# Reworking an antibody interface on a plant RNA-binding domain

The surface covered by this antibody was a β-sheet with exposed aromatic and aliphatic side chains, bordered by an acidic turn and a helix. It belongs to the double-stranded RNA-binding (DRBM) domain of *Arabidopsis thaliana* Ribonuclease 3-like protein 2.

Target: EPIVTLDDLQKQPQPVSMLFKLCHKHKKRIDIKNWKDGNVSIAVIYLDDELLASGRAENKDIARLIAAKEALRKLSE

Starting Fv: VH: EVQLVQSGAEVKKPGSSVKVSCKASGYNFEIYPMHWVRQAPGQGLEWIGEIQSAKGKTKYNQKFKDRATLTVDKSTSTAYMELSSLRSEDTAVYYCARSNIVYYVYNIDVWGQGTLVTVSS VL: DIQMTQSPSSVSASVGDRVTITCKASQSISNGFAWYQQKPGKSPKLLIYKANNFESGVPSRFSDSGSGTDFTLTISSLQPEDFATYFCQQSRRRPWTFGGGTKVEIK

Structure prediction before any mutation:
């Protein structure tokens, strides 16, 4: 059983909203693009046109959530 | 099926330029960055640079920054590499290569077939 | 730039032999490391990226180990189709750099 479930991810404070807030605060341009690859949704996040993070899931909102969490992790380093 | 199909071999004189094309198929071209790597005969691999297909943003190996130009045409899913001021040491097979972005680690997961560029006087 | 020093440059071995190829990075690489196989006249092919992540269809006789600066590719029992040149590569920092290659030849 995974330590962090899909349900846990959905209960986290809104990572997408947090990401936008942090980027606005630092005057950084954030862009999230979504694509489909078969049955899988792919979300890709660009910060000032630089590829920052991506997420993959069957559900589009989950893909965006995964990408946003990864982006926040990278920005916290 | 993911494929990268490159333009054919070229023979060039020193001082000229070459432009190699790379047609992508079997995936959404905008999602994955494209890289260019060359291999001189009997030698190792040398990274030239990358272009993010979606945004057009480029990064170059400093060695090539004044001579290499990477572009994309999203409407035809085609990437291009132009190398100017050619020298004999630029003789190599030039590869386009797609990087994987689905994992934390970006690795090249698909290579084109290569384009031999021969520079001779 | 991160230099990738690969050894040996070539090895002659018989079918069934264990072959070990090493790659040393001039700086620590936490992730962003891969091994490629290149057969004569062909483009490189991704073999292994980061420990325990194998490209689809890679035979179980291939394994890798290492971290930080020292990385090893092992072929536990060499087969005729493993005749190729092998390259390590780091993607931790730009420019991406490759090892000089190891040509594995069948005796």
């Amino acid at each position: 059983e995974p330590i962090v479930t899909l349900d846990d991810l959905q209960k986290q404070p809104q990572p997408v909203s947090m990401l936008f807030k942090l980027c606005h605060k630092h005057k950084k341009r954030i862009d999230i693009k979504n694509w489909k690859d078969g049955n899988v949704s792919i979300a890709v996040i660009y910060l000032d046109d630089e590829l920052l993070a991506s997420g993959r899931a069957e559900n589009k909102d989950i893909a965006r959530l995964i990408a946003a969490k990864e982006a926040l992790r990278k920005l916290s380093e | 099926e993911v494929q990268l199909v490159q333009s054919g071999a070229e023979v060039k004189k020193p001082g000229s330029s070459v432009k190699v094309s790379c047609k992508a198929s079997g995936y959404n071209f905008e999602i994955y960055p494209m890289h260019w790597v060359r291999q001189a005969p009997g030698q190792g691999l040398e990274w030239i640079g990358e272009i993010q297909s979606a945004k057009g943003k480029t990064k170059y190996n400093q060695k090539f920054k004044d001579r290499a130009t990477l572009t994309v045409d999203k409407s035809t899913s085609t990437a291009y590499m132009e190398l100017s001021s050619l020298r004999s040491e630029d003789t190599a097979v030039y590869y386009c290569a797609r990087s994987n972005i689905v994992y934390y680690v970006y690795n090249i997961d698909v290579w084109g077939q290569g384009t031999l560029v021969t520079v001779s006087s | 730039d991160i230099q990738m020093t690969q050894s040996p440059s070539s090895v002659s071995a018989s079918v069934g032999d264990r072959v070990t190829i090493t790659c040393k990075a001039s700086q620590s690489i936490s992730n962003g490391f891969a091994w490629y196989q290149q057969k004569p006249g062909k483009s490189p092919k991704l073999l292994i990226y980061k420990a325990n992540n194998f490209e689809s269809g890679v035979p179980s006789r291939f394994s890798d180990s290492g971290s930080g600066t020292d990385f090893t590719l092992t072929i536990s029992s060499l087969q005729p189709e493993d005749f190729a040149t092998y390259f390590c590569q780091q993607s931790r920092r730009r420019p991406w750099t490759f090892g000089g290659g190891t040509k594995v030849e069948i005796k």

All structures and outcomes here came from computation, and none from experiment. Antibody residues carry H: or L: for the heavy or light chain and are numbered sequentially along each, while target residues have no prefix.

At the start, CDR-H1 lay over W35 and I42, CDR-H2 brought three lysines to D31 and the acidic stretch from D48 to E50, and CDR-H3 reached L51, S54, R56 and E70. Each step mutated the reference, meaning the best design so far.

## Step 1: H:I31L/H:K59E

H:I31 rested on W35 and I42, and H:K59 formed a salt bridge with E50. The mutant ranked far worse and could not be placed reliably on the target. Repulsion between H:E59 and E50 was a plausible cause, though the leucine may have contributed.

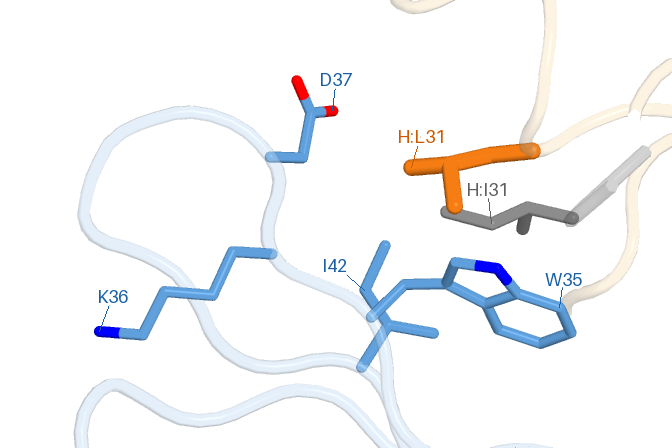
H:I31L near W35 and I42, with the old side chain gray, the new one orange and target residues blue. Throughout, dashed lines are the polar contacts of just the one model drawn; the text counts only contacts that most of the models share.

## Step 2: H:I31P/H:V102M

H:I31 covered W35 and I42, while H:V102 leaned on R56. Predicted binding improved, and this became the reference. Both new residues kept those partners, H:Y32 reached I42, and hydrogen bonds joined the H:N28 backbone to D37 and H:Y106 to K74. Proline may have set CDR-H1 in a favorable shape, but its effect could not be separated from the methionine's.

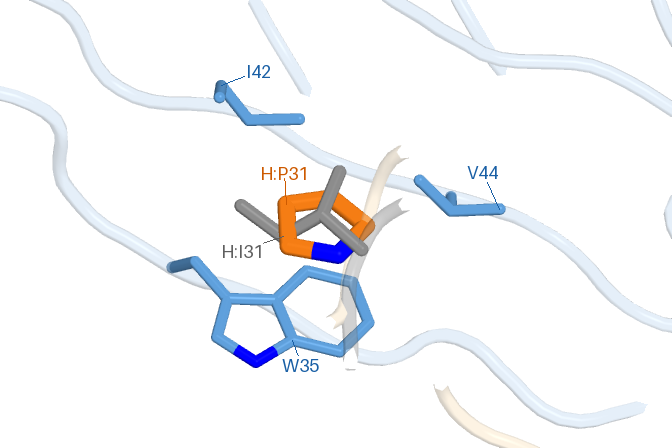
H:I31P beside target W35, I42 and V44.

## Step 3: H:Y27N/H:A54E

H:Y27 only grazed D37, and H:A54 sat against W35. The pair was predicted to be neutral and was not kept. H:N27 hydrogen-bonded to D37 and H:E54 added contact with Y46, gains perhaps offset by CDR-H1 losing its packing on I42 and its backbone bond to D37.

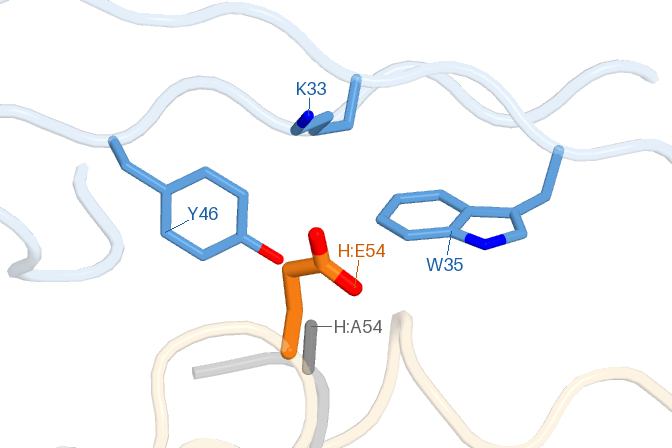
H:A54E with target K33, W35 and Y46.

## Step 4: H:P31Y/H:K59A

H:P31 contacted W35 and I42, and H:K59 paired with E50. These mutations were predicted to destabilize the complex severely. No trustworthy structure emerged, so crowding by the tyrosine and loss of the salt bridge both remained possible explanations.

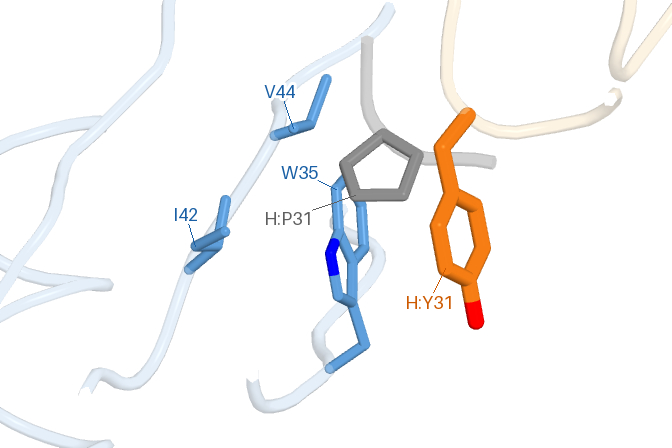
H:P31Y near target W35, I42 and V44.

## Step 5: H:Y27N/H:K57T

H:Y27 lay at the fringe of D37, while H:K57 made a salt bridge to E50. Predicted binding was essentially unchanged, and the reference stood. H:N27 packed against D37, and H:T57 hydrogen-bonded to the D49 backbone. With H:K59 still serving E50, the second lysine may have been dispensable.

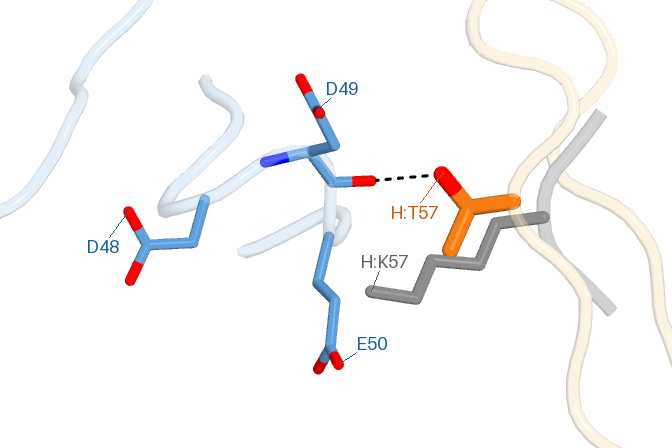
H:K57T beside target D48, D49 and E50.

## Step 6: H:P31I/H:Q52D

H:P31 lay on W35 and I42, while H:Q52 touched E50 and L51 and hydrogen-bonded to the latter's backbone. The variant was predicted to bind much more weakly, with no dependable binding geometry. Since isoleucine had been accommodated in the starting design, suspicion fell mainly on the aspartate, a negative charge beside the acidic turn.

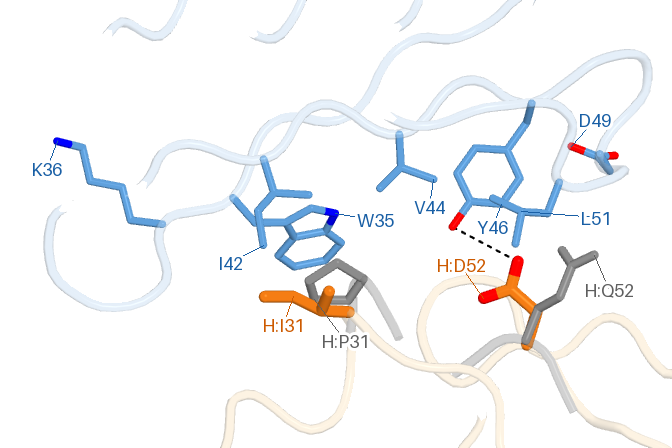
H:P31I/H:Q52D with target W35, I42, Y46, D49 and L51.

## Step 7: H:N28H/H:Y104N

H:N28 touched W35 and bonded through its backbone to D37, and H:Y104 rested on E70. The design ranked about level with the reference, which was retained. H:H28 hydrogen-bonded to the K36 backbone, and H:N104 to S54. Such polar contacts often gain little because they replace bonds to water.

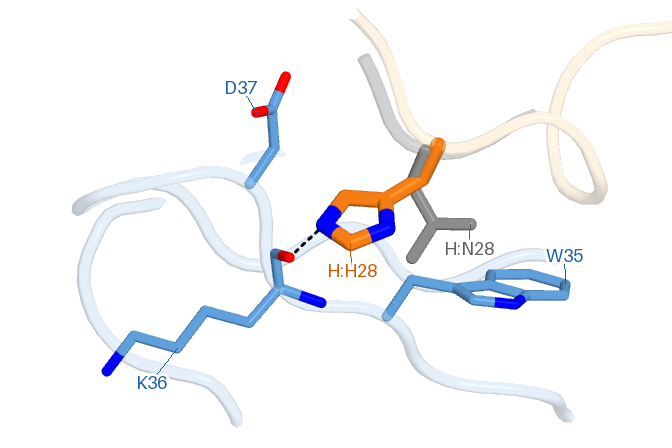
H:N28H near target W35, K36 and D37.

## Step 8: H:Y104F/L:F33L

H:Y104 lay against E70, whereas L:F33 had no persistent target contact. The predicted effect was neutral, and neither mutation was adopted. H:F104 still covered E70, which gained a hydrogen bond from H:Y106, so the missing hydroxyl apparently mattered little.

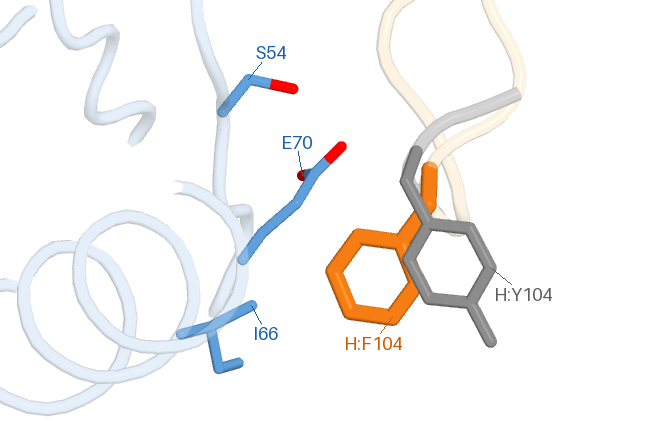
H:Y104F with target S54, I66 and E70.

## Step 9: H:I101Y/H:Y104F

The H:I101 backbone hydrogen-bonded to S54, and H:Y104 contacted E70. Predicted binding stayed about the same, leaving the reference in place. H:Y101 spread over A53, S54 and E70, and H:F104 also reached R73. The added packing may have merely repaid the lost hydrogen bonds to S54 and from H:Y106 to K74.

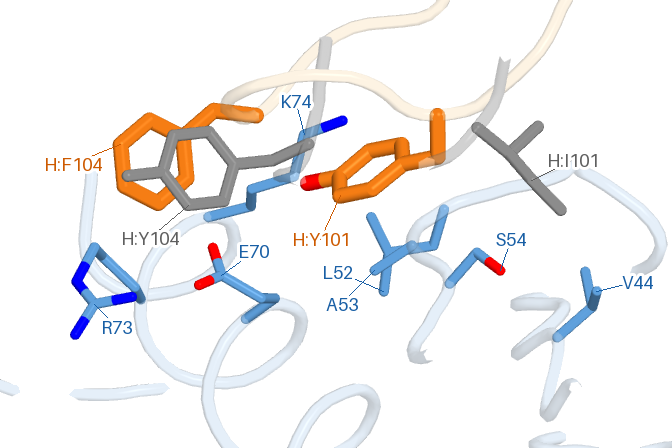
H:I101Y/H:Y104F near target A53, S54, E70 and R73.

## Step 10: H:E30Y/H:A54R

H:E30 and H:A54 both bordered W35. Replacing them was predicted to be strongly deleterious. Both new residues touched W35, and H:R54 hydrogen-bonded to Y46, but its positive charge came close to K33. H:K55 also lost its D31 salt bridge and Y46 packing. The arginine was therefore the likelier culprit, although it was not tested alone.

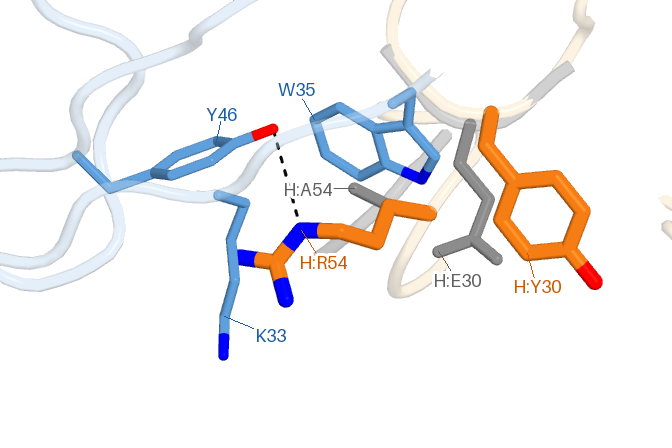
H:E30Y/H:A54R with target K33, W35 and Y46.

## Step 11: H:Q52S/H:Y104H

H:Q52 engaged E50 and L51, and H:Y104 met E70. The mutant ranked much the same and was set aside. Both new side chains scarcely reached the target, but the CDR-H2 lysines added contacts with D48, D49 and E50. A smaller residue at H:52 may have let them settle closer, compensating for the loss.

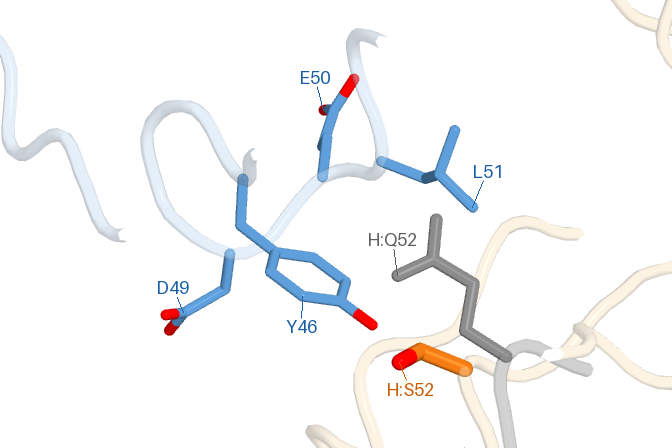
H:Q52S beside target Y46, D49, E50 and L51.

## Step 12: H:E30I/H:Y106W

H:E30 touched W35, while H:Y106 lay on L51 and hydrogen-bonded to K74. The predicted stability of the complex hardly changed, so the reference remained. H:I30 stayed on W35, and H:W106 covered L51, L52, A53 and K74. Losing the K74 hydrogen bond and the contact of H:N28 with W35 may have canceled the broader packing.

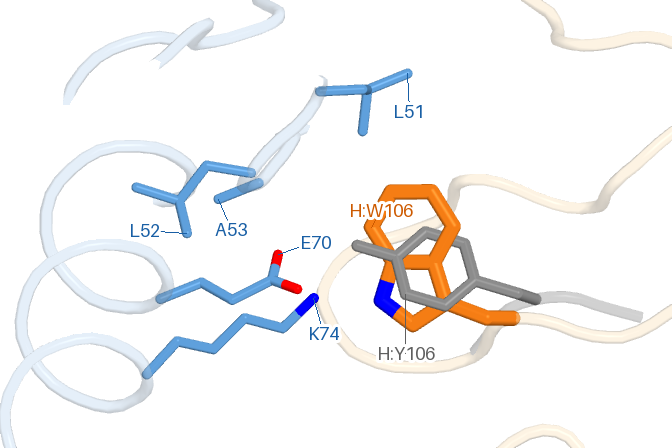
H:Y106W with target L51, L52, A53 and K74.

## Step 13: H:Y27F/H:M102I

H:Y27 brushed D37, and H:M102 ran alongside R56. This pair was predicted to be neutral and was not carried forward. Each replacement reproduced its predecessor's contact, suggesting that R56 accepts differently shaped nonpolar neighbors.

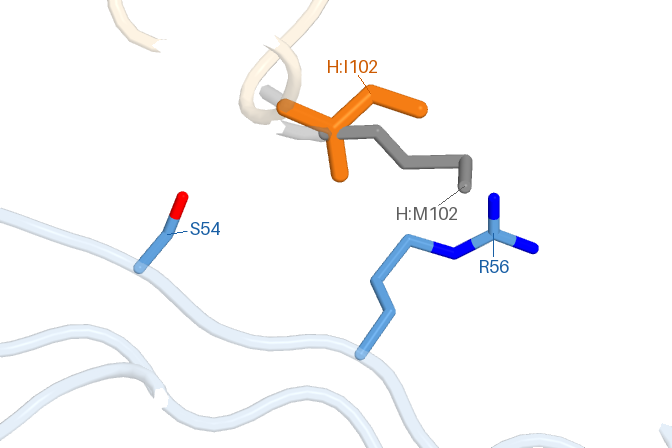
H:M102I near target S54 and R56.

## Step 14: H:P31I/H:M102E

H:P31 sat on W35 and I42, and H:M102 on R56. Predicted binding was reduced. H:E102 hardly touched R56 despite their opposite charges, and H:K57 lost its E50 salt bridge. H:I31 kept both partners, but the H:N28 bond to D37 and the H:Y32 contact with I42 vanished. Both had arrived with the proline, consistent with a role in shaping the loop, though either mutation could have caused the decline.

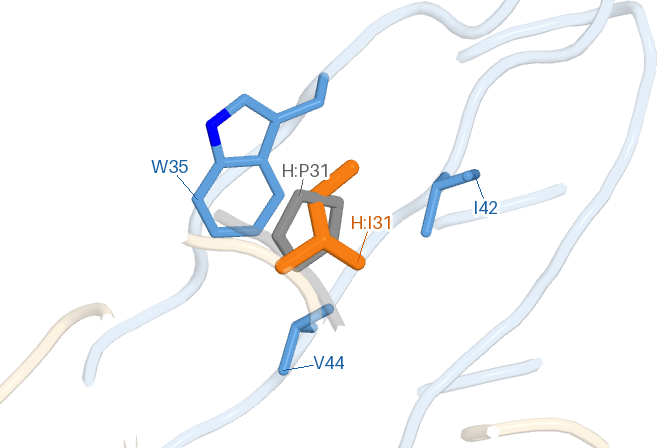
H:P31I beside target W35, I42 and V44.

## Step 15: H:E30L/H:Q52V

H:E30 lay against W35, while H:Q52 contacted E50 and L51 and bonded to the L51 backbone. The variant was predicted to bind more tightly and became the reference. H:L30 packed against W35 and H:V52 against Y46. The lysines gained the same contacts as with serine at H:52, although H:K55 lost its salt bridge to D49. Valine may have combined small size with useful packing, and leucine may have suited the indole better than glutamate, but neither effect was isolated.

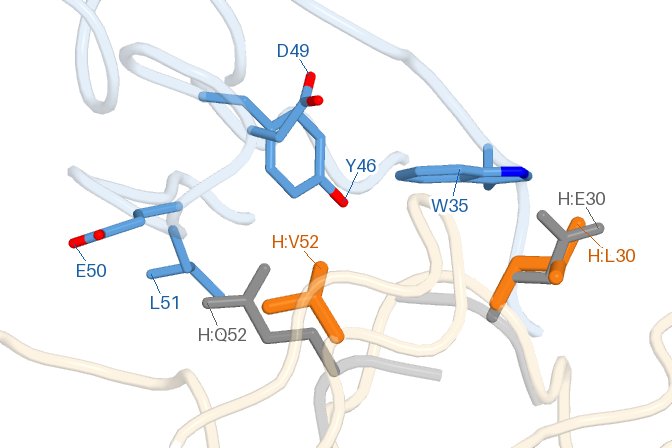
H:E30L/H:Q52V with target W35, Y46, E50 and L51.

## The resulting design

The best design carried H:E30L/H:I31P/H:Q52V/H:V102M and ranked far better than the start. Its interface was predicted with moderate confidence.

Final Fv: VH: EVQLVQSGAEVKKPGSSVKVSCKASGYNFLPYPMHWVRQAPGQGLEWIGEIVSAKGKTKYNQKFKDRATLTVDKSTSTAYMELSSLRSEDTAVYYCARSNIMYYVYNIDVWGQGTLVTVSS VL: DIQMTQSPSSVSASVGDRVTITCKASQSISNGFAWYQQKPGKSPKLLIYKANNFESGVPSRFSDSGSGTDFTLTISSLQPEDFATYFCQQSRRRPWTFGGGTKVEIK

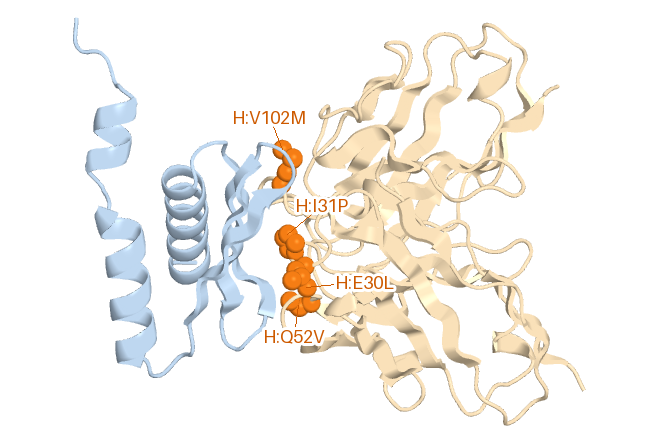
The final complex, with the target pale blue, the antibody pale orange and side chains that differ from the start as orange spheres.

## What the target wanted

The predictions favored a heavy-chain interface with nonpolar residues over the sheet: H:L30 and H:P31 on W35, the proline also on I42, a compact H:V52 on Y46, and methionine or isoleucine at H:102 along R56. Beside these, H:K55 paired with D31 and H:K59 with E50, while H:K57 appeared replaceable. Extra packing or hydrogen bonds at H:27, H:28, H:101, H:104 and H:106 brought no clear predicted gain.

Because mutations came in pairs, the warnings are inferences. The predictions argued against acidic residues at H:52 or H:59 near the acidic turn, removal of H:K59, arginine at H:54 next to K33, glutamate at H:102, and larger side chains in place of H:P31.